# Reading an antibody interface with a CASTOR ACT domain protein

The starting design is an antibody Fv that sits against its target mainly through its heavy-chain loops. The target is a CASTOR ACT domain-containing protein from Gammaproteobacteria. All structures and binding effects described here are computed, not measured.

Target sequence: MSKQTLQLHSTEFTIHSLDAVHNWLALEVVGPLGFSLTGIMANISGVLAKANISIFAISTYDTDYVLVKKQAINDAIKSLKKDGYNVIGDSL

Starting design: VH: QVQLVQSGAEVKKPGESVKVSCKASGYNFRLYYIHWVRQAPGQGLEWMGWILAYNDDTQYNEKFKGRVTITADKSTSTAYMELSSLRSEDTAVYYCARETPRTHYWGQGTTVTVSS VL: DIQMTQSPSSLSASVGDRVTITCKASQNVDDALAWYQQKPGKAPKLLISSASYLRSGVPSRFSGSGSGTDFTLTISSLQPEDFATYFCQQLYSYPLTFGQGTKVEIK

The predicted pose of the binder on its target:
Amino acid sequence: MSKQTLQLHSTEFTIHSLDAVHNWLALEVVGPLGFSLTGIMANISGVLAKANISIFAISTYDTDYVLVKKQAINDAIKSLKKDGYNVIGDSL
Amino acid sequence: QVQLVQSGAEVKKPGESVKVSCKASGYNFRLYYIHWVRQAPGQGLEWMGWILAYNDDTQYNEKFKGRVTITADKSTSTAYMELSSLRSEDTAVYYCARETPRTHYWGQGTTVTVSS
Amino acid sequence: DIQMTQSPSSLSASVGDRVTITCKASQNVDDALAWYQQKPGKAPKLLISSASYLRSGVPSRFSGSGSGTDFTLTISSLQPEDFATYFCQQLYSYPLTFGQGTKVEIK
């Protein structure tokens, strides 16, 4: 059985603080799972770190998102699938 | 907003089948899990299974395997739960729920009464 | 299957009381534990996810704690709208299972 399912969003995001970092794509954790998102996010972050892919993680009311630079998204998806994650989305 | 609207109450006899619908709106139906849960009168909740409409993947509680079928119609954004070979102990309120890791969105429930 | 056992099965309390409900899993479920409130004729309402994360719109008098096998839901000062049945649910492994419920009644 695969690990969690991640939804790739097609919308590009810009992360603002004092400056802007452009061209992020979001992977949303959609399930099926318990509510222990901390363990899931730790593993996802580890997989992408091992692949040398920078991330930005966001917690929301509904779930967590992992943002990956657009140029790295295909490598990110490949690494996550290799670790047993199911990645879905309308653009896939 | 996210809304799940279920079909109306059903009265059935033992041995029959029931098929409950759950029409979703306010989100991309094919990309999220729908769970089915039931609650017998005066009792707790019992998880029946889930479906992911993206690929029609399902998982069932083994207690119901062989009697429960969960399906999805992407064109109408509707999930279905069919329970066959009904018994009096299947009398319950049946709920669909769209699950996210931190939030559940529940249908209003469908009462199924099984009596002779 | 992982069995979830709640204590007590019912309790009577007055407005303003501190109420504690426990939930015990038959084996480790990490923090994959949710608490629900249910009023008669209504769908369950999620109060707490991941053992301790209070959902938006749920009053701060509700809190959850625990991990592993022992979990607690606390209502620090019971209000009239809190008279309901409360359920825990483990989401660690299939089949997903619920506690039998705790009915909180007015004294």

Binder residues carry H: for the heavy chain or L: for the light chain, and are numbered sequentially along each. Residues without a prefix belong to the target.

CDR-H1 and CDR-H2 cover a strand surface that includes Thr5, Gln7, Glu28, Val30 and Ile88, and reach the adjoining Pro32 and Asp90. In CDR-H3, H:Pro101 lies against a hydrophobic patch around Val29, Leu33 and Leu37, while H:Arg102 forms a salt bridge with Asp64. The light chain touches Tyr61 through L:Arg55.

Each variant is built on and compared with the working design, meaning the best so far, which is initially the starting design.

## L:Ala34Gly/L:Ser49Gly

Would L:Ala34Gly/L:Ser49Gly hurt how this binder sticks to the target?

Result: No, likely no real effect. Neither the CDR-L1 position 34 nor the framework position 49 holds a steady target contact before or after, which probably explains the tolerance. The starting design stays.

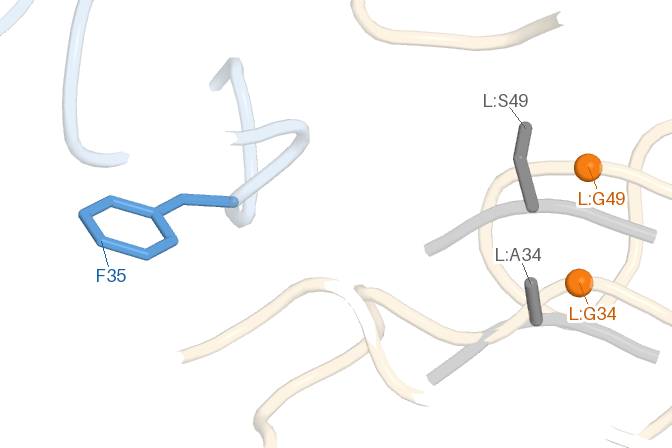
L:Ala34Gly/L:Ser49Gly near Phe35, with old side chains gray, new ones orange and target residues blue. These views use one predicted model apiece and draw its polar contacts as dashes; the text follows the consensus of the predictions, so the two can differ.

## H:Leu31Tyr/H:Pro101Tyr

Any binding penalty from H:Leu31Tyr/H:Pro101Tyr?

Result: None; the prediction is a bonus. In CDR-H1, H:Tyr31 keeps leucine's contacts with Gln7 and Ile88, reaches Gly89 and hydrogen-bonds to Asp90. H:Tyr101 extends across the hydrophobic patch to Met41 and bonds to the Leu37 backbone. A ring tipped with a hydroxyl plausibly suits both sites, though their contributions cannot be separated. This becomes the working design.

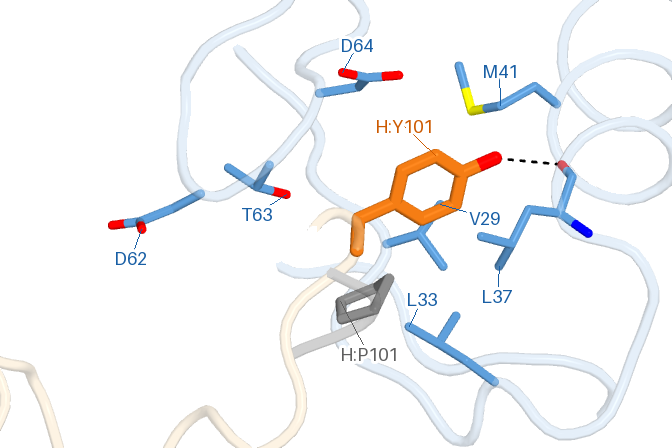
H:Pro101Tyr with Val29, Leu33, Leu37, Met41 and Asp64.

## H:Tyr33Leu/L:Tyr92Ser

Does the H:Tyr33Leu/L:Tyr92Ser variant weaken or strengthen the association with the target?

Result: It is predicted to weaken it. H:Leu33 still meets Gly31 and Pro32, but loses tyrosine's hydrogen bond to Thr5 and its contact with Val30. CDR-L3 position 92 only grazes the target either way, so the heavy-chain change is the likelier cause. Neither substitution is kept.

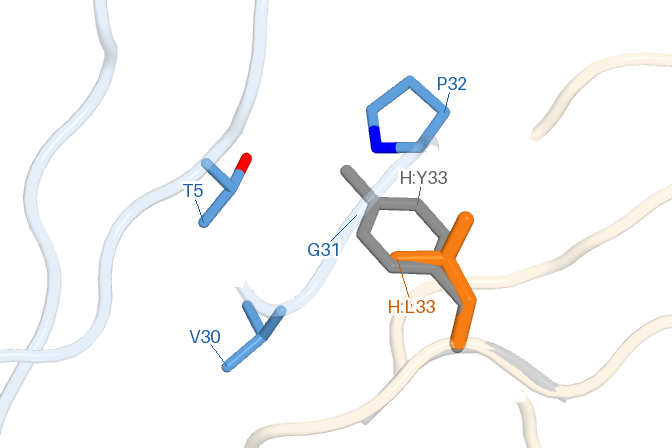
H:Tyr33Leu with Thr5, Val30, Gly31 and Pro32.

## H:Tyr31Asn/H:Tyr105Asn

Would H:Tyr31Asn/H:Tyr105Asn hurt the binder's hold?

Result: Yes, it is predicted to hurt. H:Asn31 retains Gln7 and Ile88 but lets go of Gly89 and Asp90. At the end of CDR-H3, H:Asn105 loses tyrosine's packing and hydrogen bonding with Asp62. Asparagine is polar but apparently too short for these jobs, and both tyrosines stay.

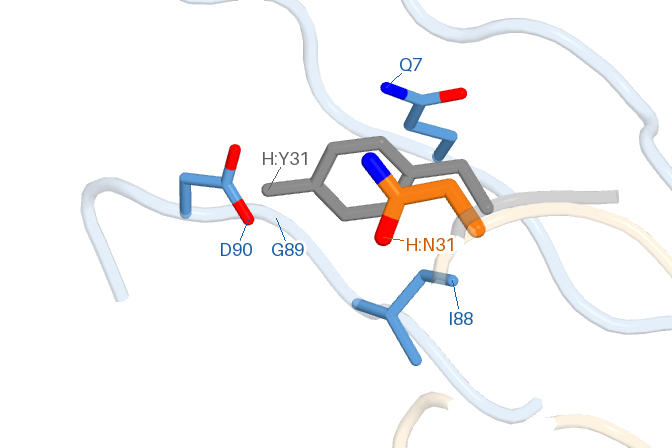
H:Tyr31Asn with Gln7, Ile88, Gly89 and Asp90.

## H:Arg30Tyr/H:Thr100Asn/H:Thr103Asn

Is there a binding penalty from H:Arg30Tyr/H:Thr100Asn/H:Thr103Asn?

Result: Yes, a modelled penalty. Replacing H:Arg30 removes a salt bridge with Asp90, and H:Asn100 loses threonine's bond to the Asp62 backbone. H:Asn103 turns a marginal contact into a hydrogen bond with Asp62, but this seems insufficient compensation. The variant is dropped.

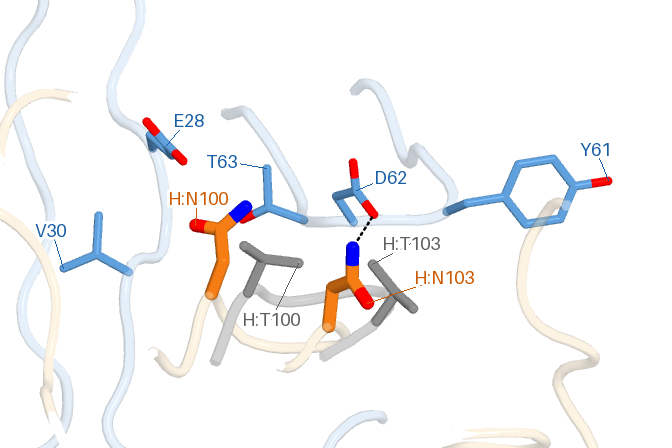
H:Thr100Asn/H:Thr103Asn with Glu28, Val30, Tyr61, Asp62 and Thr63.

## H:Thr103Leu/L:Leu91Lys/L:Tyr94Phe

Does H:Thr103Leu/L:Leu91Lys/L:Tyr94Phe weaken or strengthen the association?

Result: Weakens it, by prediction. H:Leu103 settles against Asp62 and L:Phe94 against Pro32 and Leu33, both closer than before. However, L:Lys91 only brushes the loop where leucine rested on Gly34. A charge beside this nonpolar stretch may be costly, though the effect is not isolated. The working design stands.

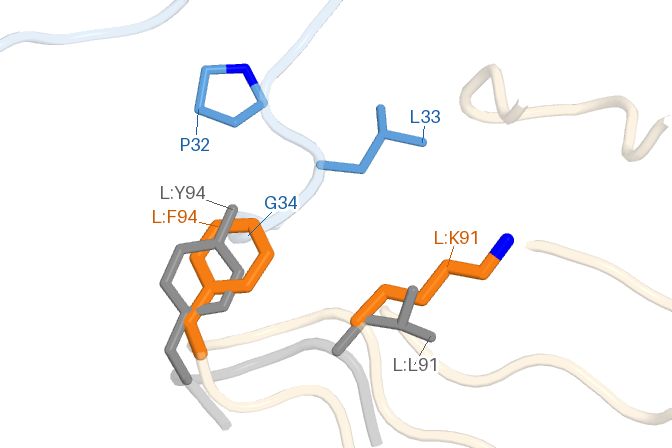
L:Leu91Lys/L:Tyr94Phe with Pro32, Leu33 and Gly34, the old binder overlaid on the new pose.

## H:Glu99Met/H:Thr100Met

Would H:Glu99Met/H:Thr100Met hurt how the binder sticks?

Result: No, it is expected to help. These CDR-H3 residues give up hydrogen bonds to the backbones of Leu33 and Asp62. H:Met99 stays against Leu33, while H:Met100 spans Val30, Asp62 and Thr63. Flexible, nonpolar side chains probably fit the edge of the hydrophobic patch better. H:Tyr101 shifts its bonding from Leu37 to the Pro32 and Gly34 backbones, and the H:Arg30 salt bridge disappears. Both methionines are carried forward.

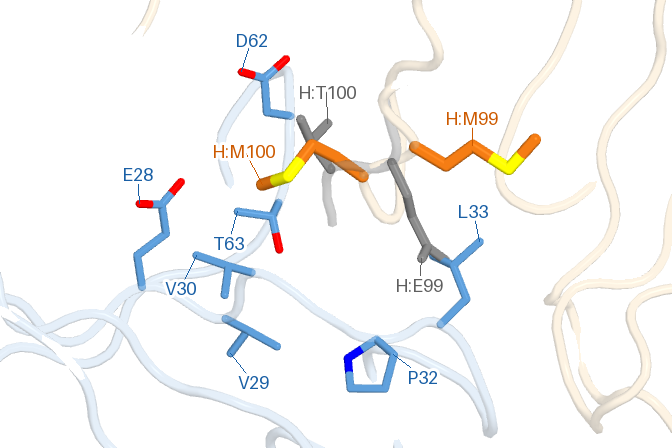
H:Glu99Met/H:Thr100Met with Val30, Leu33, Asp62 and Thr63.

## H:Thr103Asp/L:Tyr53Arg/L:Tyr94Phe

Any binding penalty from H:Thr103Asp/L:Tyr53Arg/L:Tyr94Phe?

Result: None; it is a computed bonus. In CDR-L2, the long L:Arg53 lies against Tyr61 and bonds to its backbone, where tyrosine made only a glancing contact. H:Asp103 and L:Phe94 keep their packing but lose hydrogen bonds, to Tyr61 and Asp62 for the former and Leu33 for the latter. The arginine is a plausible, unproven source of the gain. All three join the working design.

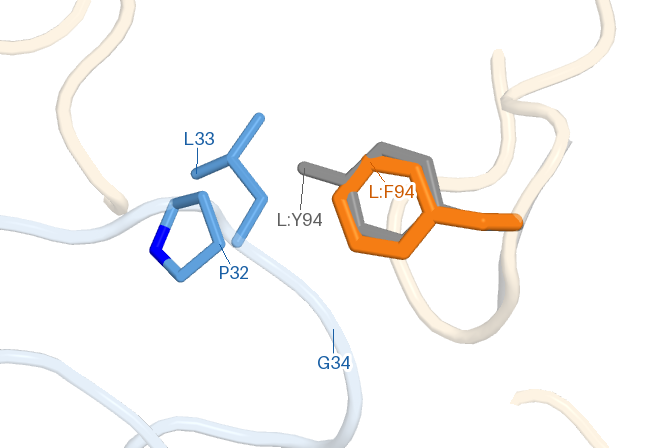
L:Tyr94Phe with Pro32, Leu33 and Gly34.

## H:Tyr101Trp/H:Arg102Lys/L:Phe94Tyr

Does H:Tyr101Trp/H:Arg102Lys/L:Phe94Tyr weaken or strengthen the association?

Result: It is predicted to weaken it greatly. H:Trp101 touches more of the target but loses tyrosine's bonds to Leu33, Gly34 and Asp62. H:Lys102 preserves the Asp64 salt bridge without arginine's bonds to Asp62 and Thr63. L:Tyr94 trades Pro32 contact for a bond to the Leu33 backbone. H:Met100 also leaves Val30 and Asp62, suggesting that CDR-H3 sits less well. Nothing is kept.

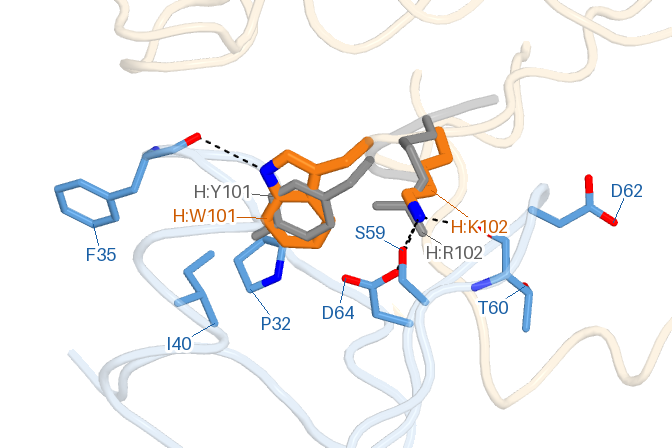
H:Tyr101Trp/H:Arg102Lys with Pro32, Phe35, Ile40, Ser59, Asp62 and Asp64.

## H:Met100Thr/H:Tyr101Phe

Would H:Met100Thr/H:Tyr101Phe hurt binding?

Result: Yes, it is expected to. H:Thr100 regains its bond to the Asp62 backbone but loses Val30 and Thr63. H:Phe101 still covers the hydrophobic patch, yet has no hydroxyl to bond with the Leu33 and Gly34 backbones. Either loss could matter, and the working design is unchanged.

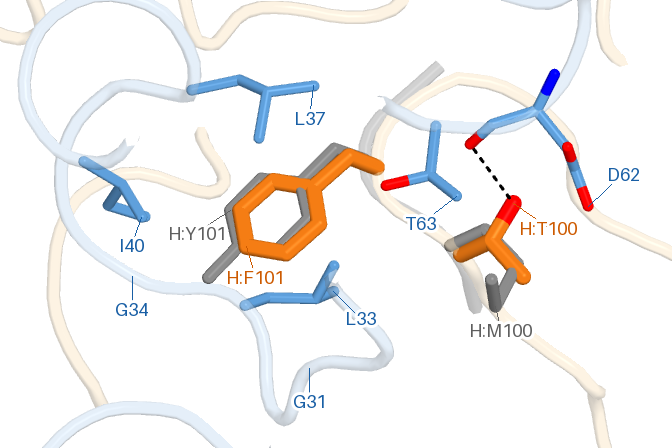
H:Met100Thr/H:Tyr101Phe with Leu33, Gly34, Leu37, Ile40, Asp62 and Thr63.

## H:Tyr101Asp/H:Tyr105Arg/L:Tyr92Trp

Any binding penalty from H:Tyr101Asp/H:Tyr105Arg/L:Tyr92Trp?

Result: Yes, a predicted penalty. H:Asp101 abandons the hydrophobic patch and puts a negative charge near Asp64, a likely repulsion. L:Trp92 stays against Phe35 but loses tyrosine's backbone bond there. Position H:105 hardly reaches Tyr61 with either side chain. The variant is set aside.

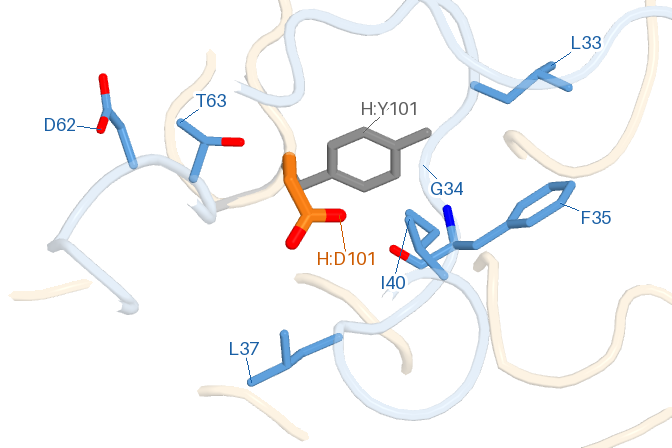
H:Tyr101Asp with Leu33, Gly34, Leu37, Ile40 and Asp62.

## H:Tyr33Arg/H:Tyr54Ala

Does H:Tyr33Arg/H:Tyr54Ala weaken or strengthen the association?

Result: The prediction is a large weakening. The variant cannot be placed reliably on the target, so its contacts are unknown. H:Tyr33 had bonded to Thr5 and covered Val30 through Pro32, while H:Tyr54 in CDR-H2 had rested on Ile88 and bonded to the Gly89 backbone. Losing both rings may leave this surface poorly anchored. Both tyrosines remain.

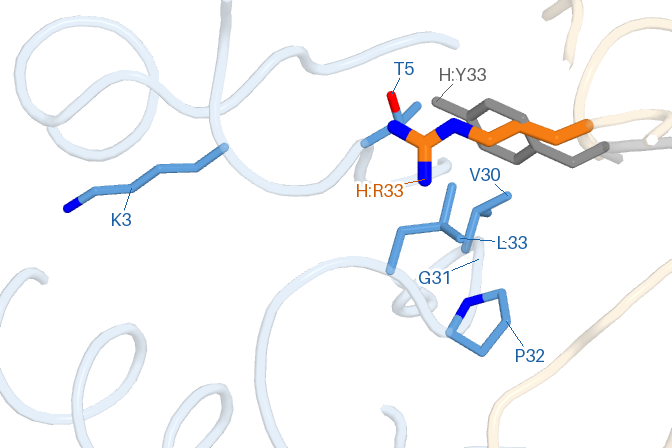
H:Tyr33Arg with Thr5, Val30, Gly31 and Pro32.

## H:Arg102Gly/H:Asp103Phe

Would H:Arg102Gly/H:Asp103Phe hurt the binder's grip?

Result: Yes, modelled binding suffers. The pose shifts, and neither new residue holds a steady contact. Glycine cannot supply arginine's Asp64 salt bridge or its packing with Leu37, and the bonds to Thr60, Asp62 and Thr63 go too. H:Phe103 loses aspartate's contacts with Tyr61 and Asp62. Neither is adopted.

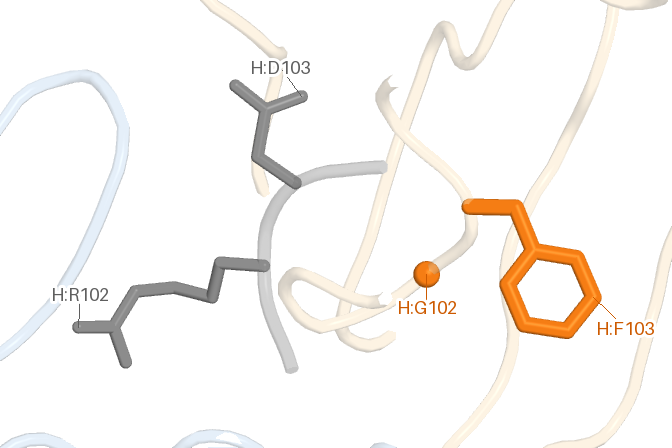
H:Arg102Gly/H:Asp103Phe, the old binder overlaid on the new pose, with no target residue close enough to draw.

## H:Met100Thr/H:Tyr101Phe/L:Leu91Asp

Is there a binding penalty from H:Met100Thr/H:Tyr101Phe/L:Leu91Asp?

Result: Yes, a large predicted one. H:Thr100 only skims the target, and H:Phe101 keeps the hydrophobic patch but loses tyrosine's hydrogen bonds. The same pair cost less on its own, which implicates L:Asp91 in the extra loss. Although aspartate keeps leucine's contacts and adds a backbone bond to Phe35, its charge is probably unwelcome beside Leu33. The variant is discarded.

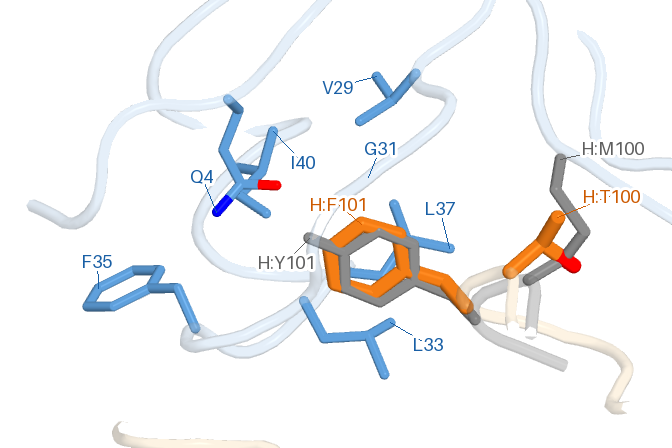
H:Met100Thr/H:Tyr101Phe with Gln4, Val29, Leu33, Leu37 and Ile40.

## H:Tyr101Leu/L:Ala32Ile

Does H:Tyr101Leu/L:Ala32Ile weaken or strengthen the association?

Result: Weakens it sharply in the prediction. H:Leu101 keeps Leu37 and meets Phe35 and Thr63, but loses Val29, Leu33, Ile40 and the hydroxyl's bonds. In CDR-L1, L:Ile32 presses against Gly34 and Phe35, where alanine scarcely reached. Hydrophobicity alone seems insufficient at H:101, though the bulkier isoleucine could share the blame. Neither is retained.

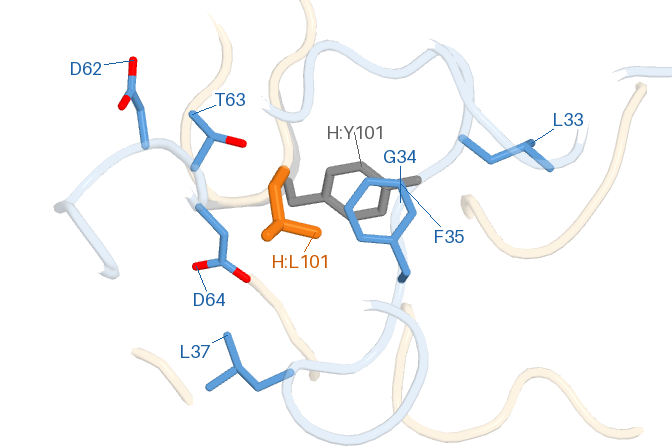
H:Tyr101Leu with Leu33, Gly34, Phe35, Leu37 and Thr63.

## H:Tyr101Trp/H:Arg102Leu

Would H:Tyr101Trp/H:Arg102Leu hurt how the binder sticks?

Result: Yes, it is predicted to hurt. H:Trp101 again covers the patch and bonds to Phe35 in place of tyrosine's partners. H:Leu102 preserves arginine's packing but none of its polar bonds, and H:Met100 loses its contacts. The interface does not explain why this fares better than the tryptophan variant with H:Lys102 and L:Tyr94. The working design stays.

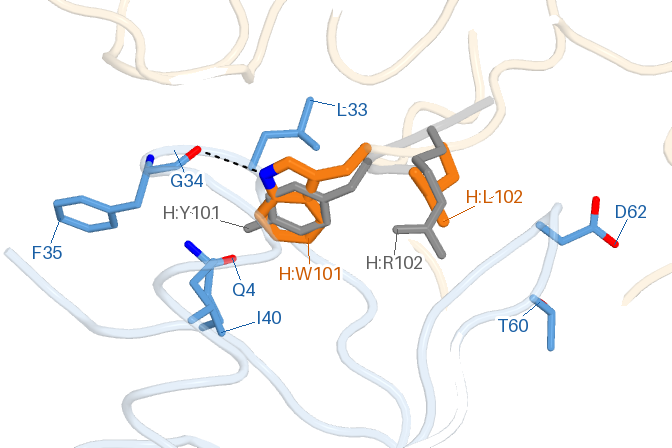
H:Tyr101Trp/H:Arg102Leu with Gln4, Leu33, Phe35, Ile40, Thr60 and Asp62.

## H:His35Leu/H:Tyr54Phe

Any binding penalty from H:His35Leu/H:Tyr54Phe?

Result: Yes, a computed penalty. In CDR-H1, H:Leu35 loses histidine's bond to the Pro32 backbone and most of its contact with Leu33. H:Phe54 stays on Ile88 but no longer bonds to Gly89. Both changes remove polar groups that appear useful against exposed target backbone, and neither is kept.

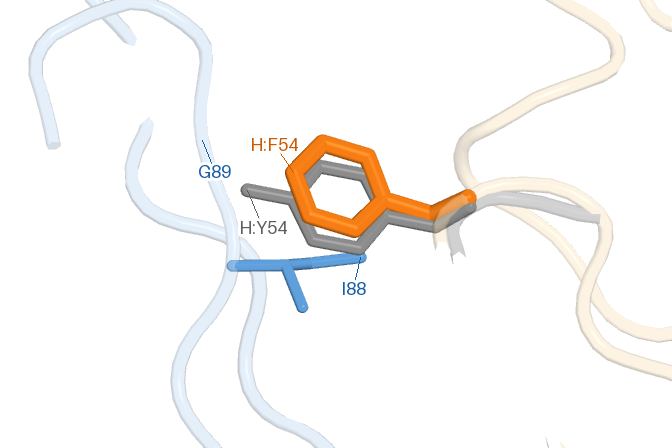
H:Tyr54Phe with Ile88 and Gly89.

## H:Tyr101Asn/L:Asp30Glu/L:Phe94Tyr

Does H:Tyr101Asn/L:Asp30Glu/L:Phe94Tyr weaken or strengthen the association?

Result: It is expected to weaken it greatly. The small, polar H:Asn101 vacates the hydrophobic patch and just grazes Asp64, probably the main loss. In CDR-L1, L:Glu30 loses aspartate's hydrogen bond and packing with Ser36. L:Tyr94 keeps Pro32 and Leu33 and adds Met1. The variant is not carried forward.

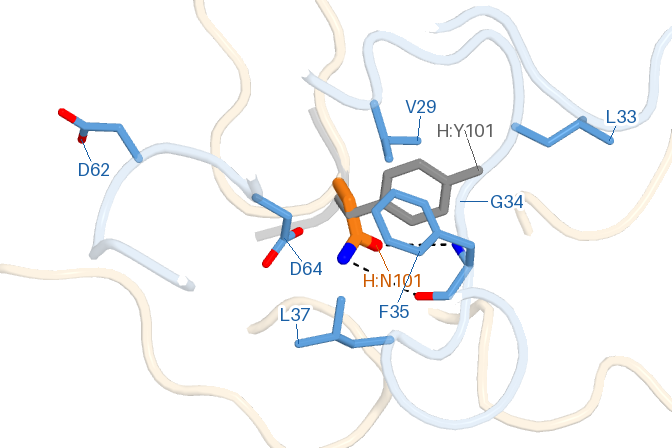
H:Tyr101Asn with Val29, Leu33, Gly34, Leu37 and Asp64.

## The final design

The best design overall carries H:Leu31Tyr/H:Glu99Met/H:Thr100Met/H:Pro101Tyr/H:Thr103Asp/L:Tyr53Arg/L:Tyr94Phe. It is predicted to bind far better than the starting design, and its interface is modelled with confidence.

Final design: VH: QVQLVQSGAEVKKPGESVKVSCKASGYNFRYYYIHWVRQAPGQGLEWMGWILAYNDDTQYNEKFKGRVTITADKSTSTAYMELSSLRSEDTAVYYCARMMYRDHYWGQGTTVTVSS VL: DIQMTQSPSSLSASVGDRVTITCKASQNVDDALAWYQQKPGKAPKLLISSASRLRSGVPSRFSGSGSGTDFTLTISSLQPEDFATYFCQQLYSFPLTFGQGTKVEIK

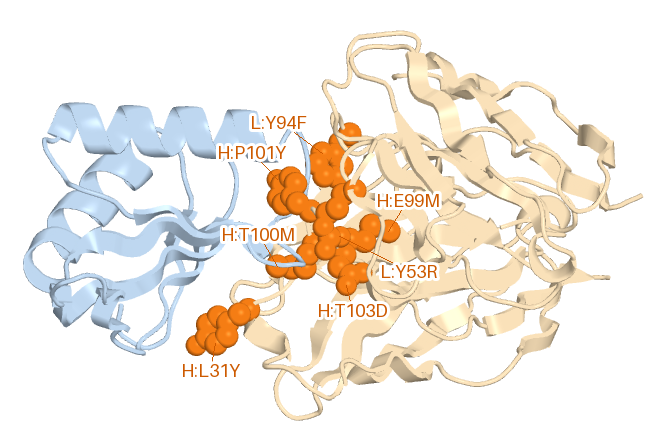
The final complex, with the target pale blue, the binder pale orange and side chains that differ from the start as orange spheres.

## What this target wants from a binder

The predictions favor tyrosine at H:101, with its ring against Val29, Leu33, Leu37 and Ile40 and hydrogen bonds to the neighboring backbone. Every variant replacing it fares worse, although each includes other changes. Around it, they favor methionines at H:99 and H:100, and arginine at H:102 to engage Asp64 and the backbone of the Thr60 to Thr63 loop.

Across the strands and adjoining loops, the favored side chains combine a ring with hydrogen bonding: tyrosines at H:31, H:33 and H:54, and histidine at H:35. H:Tyr32 and H:Trp50 also contribute contacts but are never varied. In the light chain, the predictions favor nonpolar L:Leu91 and L:Phe94 against the Pro32 to Gly34 stretch, and L:Arg53, alongside H:Asp103, at Tyr61.

They disfavor charge at L:91, small or acidic residues at H:101, and the loss of rings or backbone-bonding groups at the anchoring positions. Extra contact, as tryptophan provides at H:101, does not by itself bring stronger predicted binding.